# Fitting a nanobody to a methyltransferase

How does a binder cover oily side chains when charged ones lie right beside them? Burying hydrocarbon is favorable, but stripping water from an unpartnered charge is costly. A largely helical site on a Terrabacteria group methyltransferase posed that problem.

The target: MRIFVNHHSDSSTIHASVTNIIQKEIDHRLDTLDCYLLFSKRIEQLKINILKFFIEAKALNKQIIGYGAPAKGNTLLNYCGIGKEFLAYTVDKNPHKQNLLLPGTRIPIKSPEEIKRTKPDYILILPWNLKDEIMKECSFIREWGGKFLVTIPEVEVIEP

The starting nanobody: QVQLVESGGGLVQAGASLRLSCAASGSTSDTEIHYVGWYRQAPGKQRELVAAILDLFDLPNYADSVKGRFTISRDRAKNMVYLQMNSLKPEDTAVYYCNFNYEYRGKRYNSWGQGTQVTVSS

This is the structural model for those sequences.
Amino acid sequence: MRIFVNHHSDSSTIHASVTNIIQKEIDHRLDTLDCYLLFSKRIEQLKINILKFFIEAKALNKQIIGYGAPAKGNTLLNYCGIGKEFLAYTVDKNPHKQNLLLPGTRIPIKSPEEIKRTKPDYILILPWNLKDEIMKECSFIREWGGKFLVTIPEVEVIEP
Amino acid sequence: QVQLVESGGGLVQAGASLRLSCAASGSTSDTEIHYVGWYRQAPGKQRELVAAILDLFDLPNYADSVKGRFTISRDRAKNMVYLQMNSLKPEDTAVYYCNFNYEYRGKRYNSWGQGTQVTVSS
Repeated sequence: MRIFVNHHSDSSTIHASVTNIIQKEIDHRLDTLDCYLLFSKRIEQLKINILKFFIEAKALNKQIIGYGAPAKGNTLLNYCGIGKEFLAYTVDKNPHKQNLLLPGTRIPIKSPEEIKRTKPDYILILPWNLKDEIMKECSFIREWGGKFLVTIPEVEVIEP
Repeated sequence: QVQLVESGGGLVQAGASLRLSCAASGSTSDTEIHYVGWYRQAPGKQRELVAAILDLFDLPNYADSVKGRFTISRDRAKNMVYLQMNSLKPEDTAVYYCNFNYEYRGKRYNSWGQGTQVTVSS
């Protein structure tokens, strides 16, 4: 079994890296200090808002699944501590990725056909730069009242 | 070190649009970008943040004065950063500077461009 120490959620490492950036800017008295402070708070607030959404959805027995398996999306899930208990699976059109697991969280990657079988309440769009394409491809979720979820730059629910 | 060249500034009337570009060069596989952004400085004022993208999640942030009007974007393949400025106002008049914050072999750097002038007449 692979040792998970190297695949811990990167949350503490990410926070330490951001904090270290802030300390170096203070030590050099650079005029970008406000930018560093704003990003540190911004990232922490984003994590809180994402977790709040997932916790509330689970309390209401709403199903959230992912679309895609991009590196940045997987980093976000690990940073937030969003595992299988919150995101049951993600889908990817690439058959070479199907039936594999996302690194760290071990969320299963399935065929997009699974969406019609489970009829999720929300599809989290992990490759947020492809939001419009994915919403067009998955507009059929309207048939059962499904909605899209994006988390970057802010948590937002988008109607199909 | 990463070198930056801004372009796209000019003289425009209020309500117009401009697109600023920042071309970055000199980065290697050992260069870790932490954030990229745009600052501006009007005569007699301090340099202020306009917009930035944190490399982690490509998370954008904007000054309150430009939210809804300006959009920062990045093309990683071309090493370009853009600032789309819509609905320009006279108070947007300033020299605009591109900024890259990065790490190279464990040392932190800030690179700045030469600046590009944006002038908005009423």

Every structure and outcome here came from computer prediction and assessment of the interface, with nothing measured. Numbering runs sequentially along each chain, not by an antibody scheme. Each design added swaps to the best nanobody so far, the template.

## Met54, Gln55 and Met57

We began in the nanobody's CDR2, with methionine in place of both Leu54 and Phe57, and glutamine in place of Asp55. On the target, Leu54 had touched Phe39 and Ile43, Asp55 had salt-bridged Lys72, and Phe57 had nestled among Ile43, Thr75, Leu76, Trp128 and Ile152.

The modelled interaction got far weaker, and no reliable pose emerged. Flexible replacements and a lost charge may both have contributed.

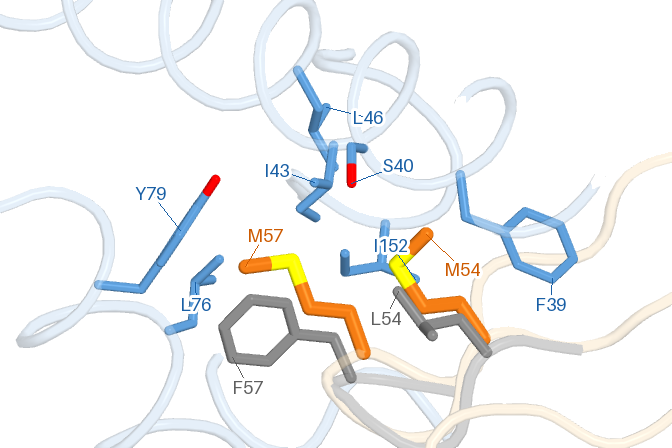
Methionine in place of Leu54 and Phe57 (old side chains gray, new orange), with target residues including Phe39, Ile43 and Leu76 in blue. Only one of the repeated predictions is pictured each time, with dashes for its possible hydrogen bonds; the text counts only contacts that most of the models share.

## Asn35, Ile56 and Lys108

Next came asparagine in place of Tyr35, isoleucine in place of Leu56 and lysine in place of Arg108. CDR1's Tyr35 had covered target Cys35, Tyr36 and Phe39, Leu56 had only grazed the site, and CDR3's Arg108 had met target Ile21.

This was predicted to boost binding and became the template. In a shifted pose, Asn35 touched target Phe39, Ile56 met Ile43, and Lys108 had no regular partner. Binder Pro60 gained a backbone hydrogen bond to target Arg42, so the benefit may have come from reseating.

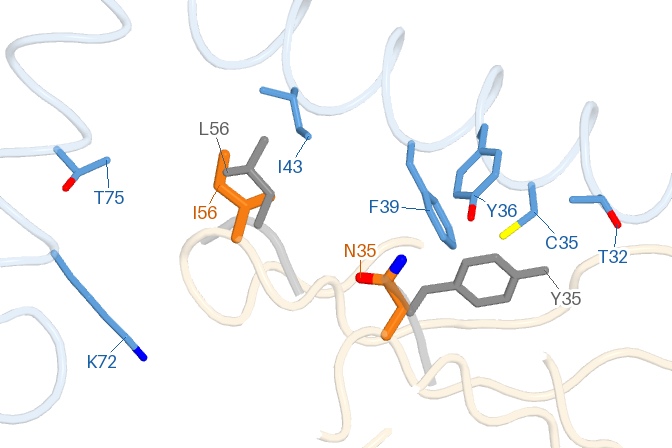
Asparagine in place of Tyr35 and isoleucine in place of Leu56, with target Cys35, Phe39 and Ile43.

## Gly52 and Asn59

This design put glycine in place of Ala52, which had rested on target Phe39, and asparagine in place of Leu59, which had touched target Arg42, Leu46, Ile152 and Pro153.

It was a far poorer predicted binder and could not be placed with confidence. Both swaps removed nonpolar surface that probably helped seat CDR2.

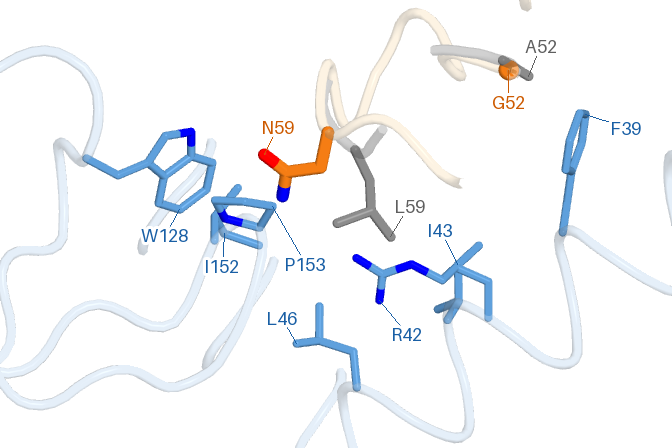
Glycine in place of Ala52 and asparagine in place of Leu59, overlaid on the template's pose near target Phe39, Arg42 and Leu46.

## Gln57 and Asp59

Then came glutamine in place of Phe57 and aspartate in place of Leu59. The ring had lain against target Thr75, Leu76, Trp128 and Ile152, the leucine against the neighboring Leu46 patch.

Predicted binding diminished sharply, with no trustworthy pose. Polar groups would probably have shed water there for little return.

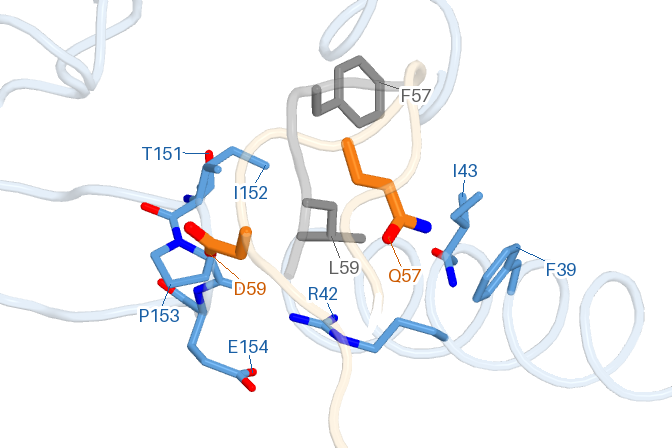
Glutamine in place of Phe57 and aspartate in place of Leu59, overlaid on the template's pose near target Arg42, Ile152 and Pro153.

## Ser57 and Gln110

Serine in place of Phe57 accompanied glutamine in place of Asn110. The ring had occupied the target's Leu76 patch, while Asn110, in CDR3, had merely brushed target Thr32.

The modelled interaction became much weaker and the pose uncertain. Serine plausibly left the ring's space unfilled, though neither swap was tested alone.

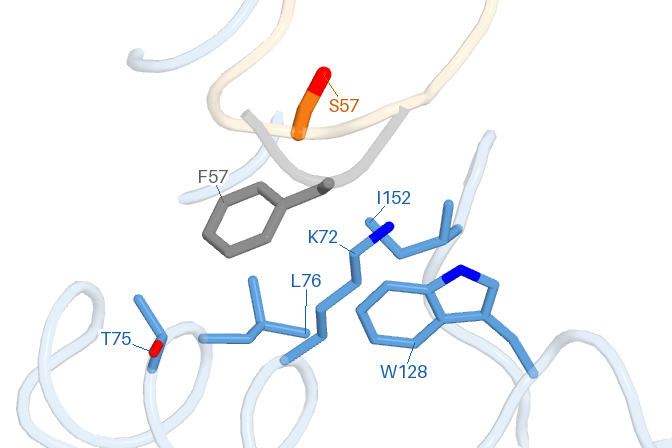
Serine in place of Phe57, overlaid on the template's pose near target Thr75, Leu76 and Trp128.

## Asn28 and Glu30

In CDR1, we saw asparagine in place of Thr28 and glutamate in place of Asp30. Neither original residue had consistently touched the target.

Predicted binding was essentially unchanged, and the template stayed. Binder Leu59 picked up target Ile43, but the new side chains found no partners, probably explaining the indifference.

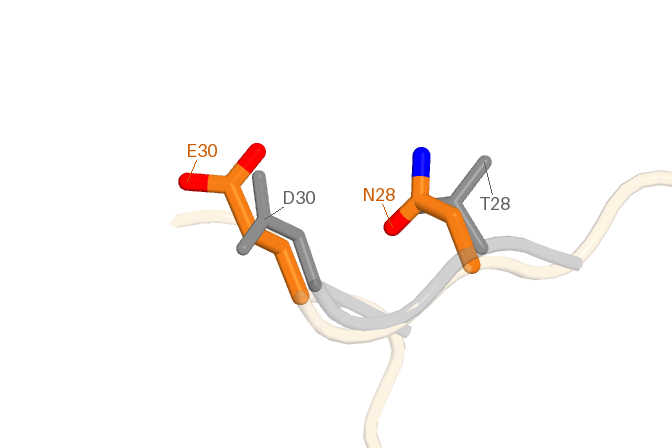
Asparagine in place of Thr28 and glutamate in place of Asp30, with the template overlaid on the new pose and no target residue near enough to draw.

## Asn28 and Glu55

Asparagine in place of Thr28 returned, now with glutamate in place of Asp55. In the template, both positions lacked a lasting target contact.

The modelled interaction got far stronger, and both swaps were carried forward. Asn28 remained unengaged, while Glu55 made a backbone hydrogen bond to target Lys72. The nanobody shifted, giving up some packing, but its Glu32 salt-bridged target Arg29 and its His34 lay against Arg29 and hydrogen-bonded to Asp31. That polar network may explain the gain.

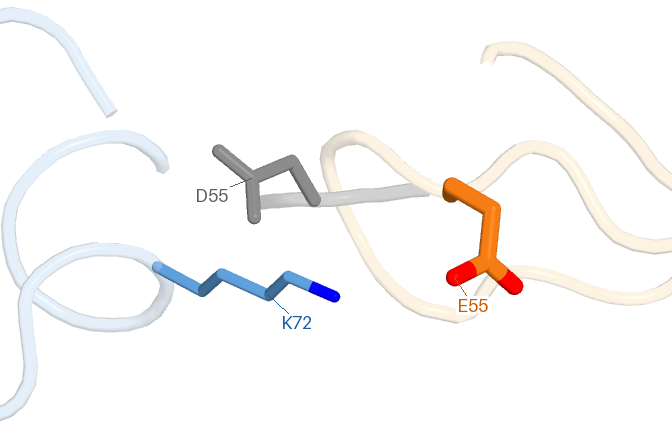
Glutamate in place of Asp55, beside target Lys72.

## Phe54 and Tyr103

Next were phenylalanine in place of Leu54 and tyrosine in place of Glu103. Leu54 had sat among target Arg29, Leu30, Phe39 and Ile43, and CDR3's Glu103 had hydrogen-bonded to target His28.

The pair was predicted to diminish binding greatly. The pose moved, taking Phe54 to target Cys35, Tyr36 and Phe39 and leaving Tyr103 unpartnered. Binder Glu32 and His34 lost their hold on Arg29 and Asp31. Perhaps the rings were too bulky for the previous arrangement.

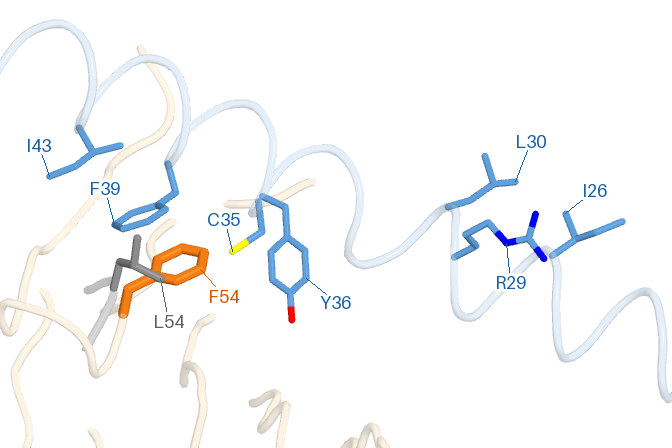
Phenylalanine in place of Leu54, with target Arg29, Cys35, Tyr36 and Phe39.

## Lys52, Leu57 and Lys59

This design carried lysine in place of both Ala52 and Leu59, and leucine in place of Phe57. Ala52 and Leu59 had shared target Phe39, while Phe57 by now contacted target Ile26, Thr75, Leu76 and Tyr79.

A much poorer predicted binder resulted, without a dependable pose. Long, charged side chains likely suited neither the oily surface nor nearby target Arg42.

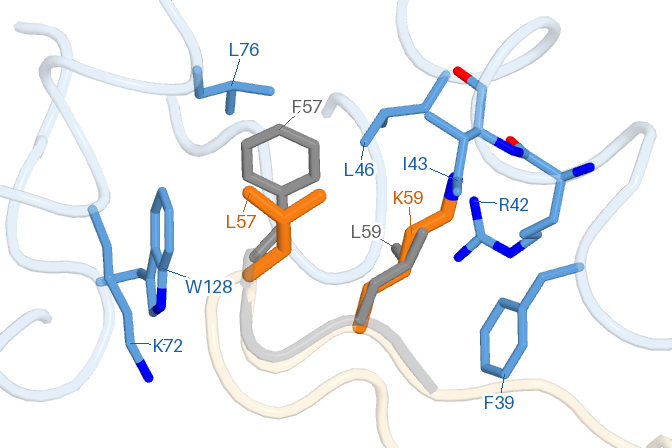
Leucine in place of Phe57 and lysine in place of Leu59, overlaid on the template's pose near target Phe39, Arg42 and Leu76.

## Asp53 and Gly58

Aspartate in place of Ile53 came with glycine in place of Asp58. Ile53 had skimmed target Phe39, whereas Asp58 had salt-bridged target Lys72 and hydrogen-bonded to Trp128.

Modelled binding diminished steeply, and the docking was unresolved. Glycine removed the carboxylate behind those bonds, and either swap might have disturbed CDR2's shape.

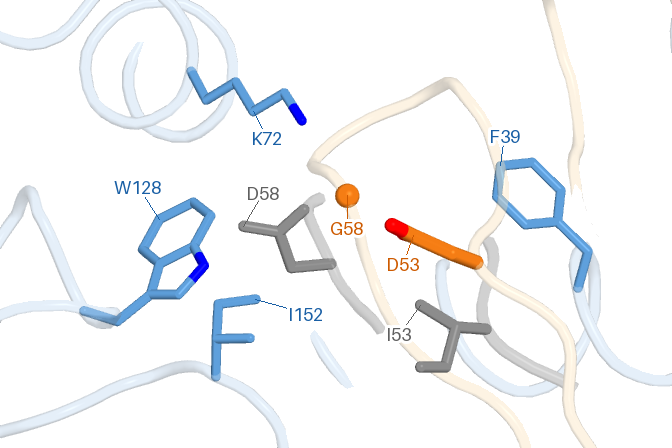
Aspartate in place of Ile53 and glycine in place of Asp58, with target Phe39, Lys72 and Trp128.

## Leu34 and Arg108

Then we had leucine in place of His34 and arginine in place of Lys108. His34 had hydrogen-bonded to target Asp31, and Lys108 had touched that aspartate and bonded to the backbone of target His28.

The modelled interaction weakened greatly. Neither replacement kept a consistent contact, the pose shifted, and binder Glu32 lost its salt bridge. Leucine's side chain cannot hydrogen-bond, and arginine may have fitted poorly despite keeping the charge.

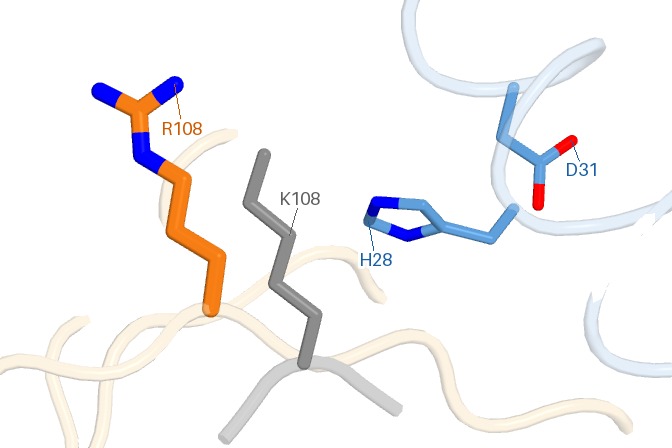
Arginine in place of Lys108, with target His28 and Asp31.

## Val54, Phe59 and Asp103

Here the swaps were valine in place of Leu54, phenylalanine in place of Leu59 and aspartate in place of Glu103. Both leucines had pressed against target Phe39 and Ile43, and Glu103 had reached target His28.

This was a far poorer predicted binder, with no convincing placement. Each swap preserved oiliness or charge, suggesting that shape and reach mattered too.

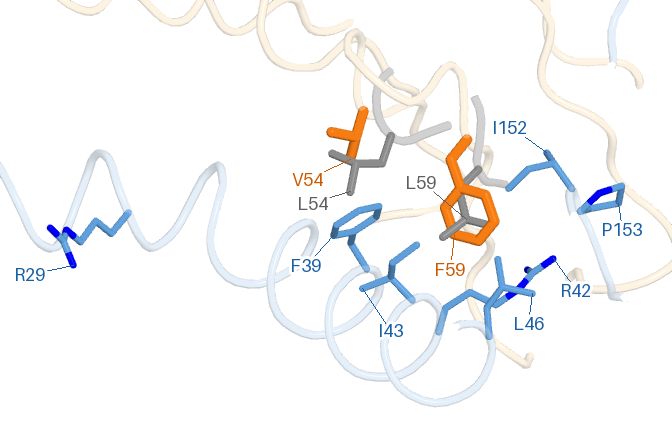
Valine in place of Leu54 and phenylalanine in place of Leu59, with target Phe39, Ile43 and Leu46.

## Lys34, Trp57 and Arg108

Lysine in place of His34 joined tryptophan in place of Phe57 and arginine in place of Lys108. His34 and Lys108 had both touched target Asp31, and Phe57 had lain against target Leu76 and Tyr79.

Together they were predicted to diminish binding severely. Trp57 packed broadly, reaching target Ile43 and Trp128, and bonded to Lys72's backbone. However, Lys34 disengaged, Arg108 only grazed target His28, and binder Glu32's salt bridge disappeared. The polar losses may have outweighed the added packing.

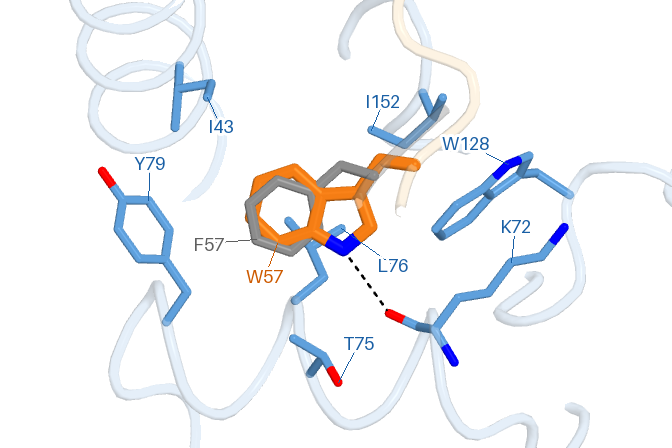
Tryptophan in place of Phe57, with target Lys72, Leu76, Tyr79 and Trp128.

## Asp32 and Ser110

Next came aspartate in place of Glu32, which had salt-bridged target Arg29, and serine in place of Asn110, which had lacked a regular partner.

This better predicted binder became the template. Asp32 kept the bridge, Ser110 stayed free, and binder Asn35 gained a hydrogen bond to the backbone of target Leu30. The shorter acid may have drawn CDR1 closer, though the swaps were not separated.

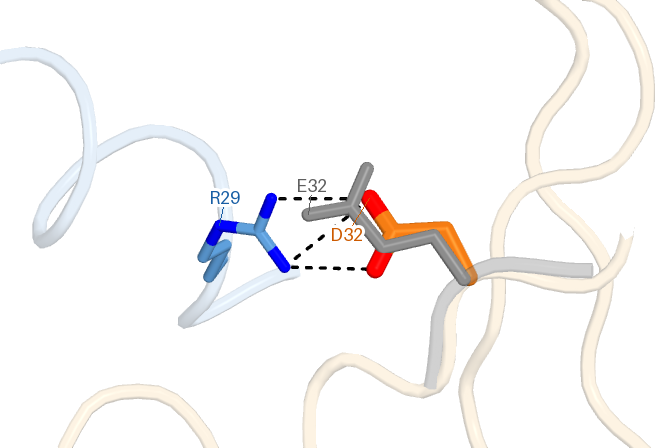
Aspartate in place of Glu32, beside target Arg29.

## Leu52 and Tyr108

Leucine in place of Ala52 was paired with tyrosine in place of Lys108. Ala52 had touched target Phe39, while Lys108 had bonded to target His28's backbone and salt-bridged Asp31.

The modelled interaction got much weaker, leaving no credible pose. Crowding at Phe39 and loss of the positive charge were both plausible causes.

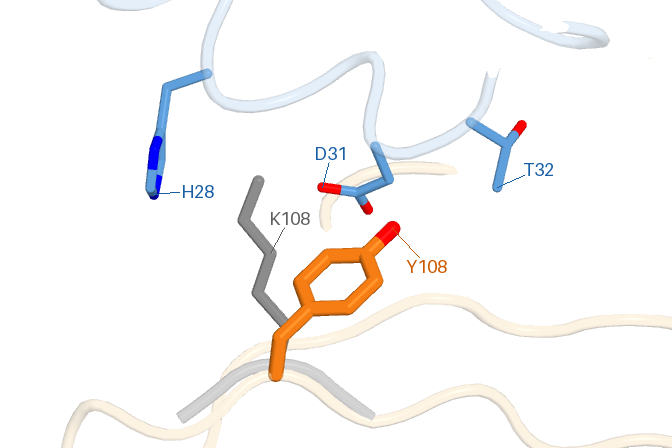
Tyrosine in place of Lys108, overlaid on the template's pose near target His28, Asp31 and Thr32.

## What the predictions favored

The best design carried Asn28, Asp32, Asn35, Glu55, Ile56, Lys108 and Ser110. It was a far better predicted binder than the start, with a confidently modelled interface.

Its sequence: QVQLVESGGGLVQAGASLRLSCAASGSNSDTDIHNVGWYRQAPGKQRELVAAILEIFDLPNYADSVKGRFTISRDRAKNMVYLQMNSLKPEDTAVYYCNFNYEYRGKKYSSWGQGTQVTVSS

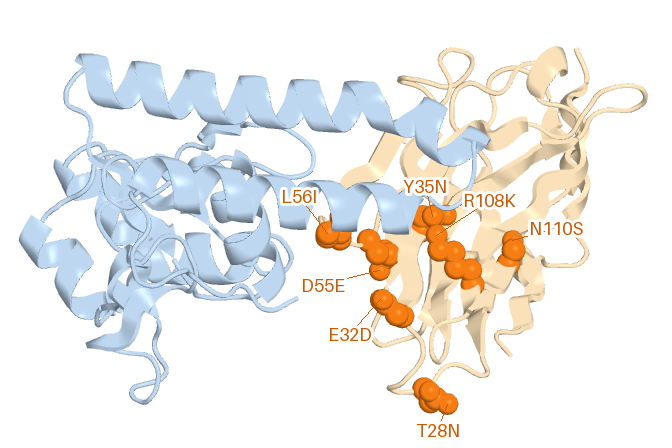
The whole final complex, with the target pale blue, the binder pale orange and side chains that differ from the start as orange spheres.

The predictions favored a closely fitted, oily CDR2: small Ala52 against target Phe39, leucines at 54 and 59 over Phe39 and Ile43, and phenylalanine at 57 against Leu76 and Tyr79.

Around that core, they favored matched polar partners. The binder's Asp58 met target Lys72 and Trp128, its Asp32 met Arg29, its His34 and Lys108 met Asp31, and its Glu103 reached His28, while its Asn35 hydrogen-bonded to the target's backbone.

Because swaps came in groups, these preferences remained inferences. With that caution, the predictions argued against putting polar or charged groups in the oily core, resizing its side chains, or giving up the surrounding hydrogen bonds and salt bridges for extra packing.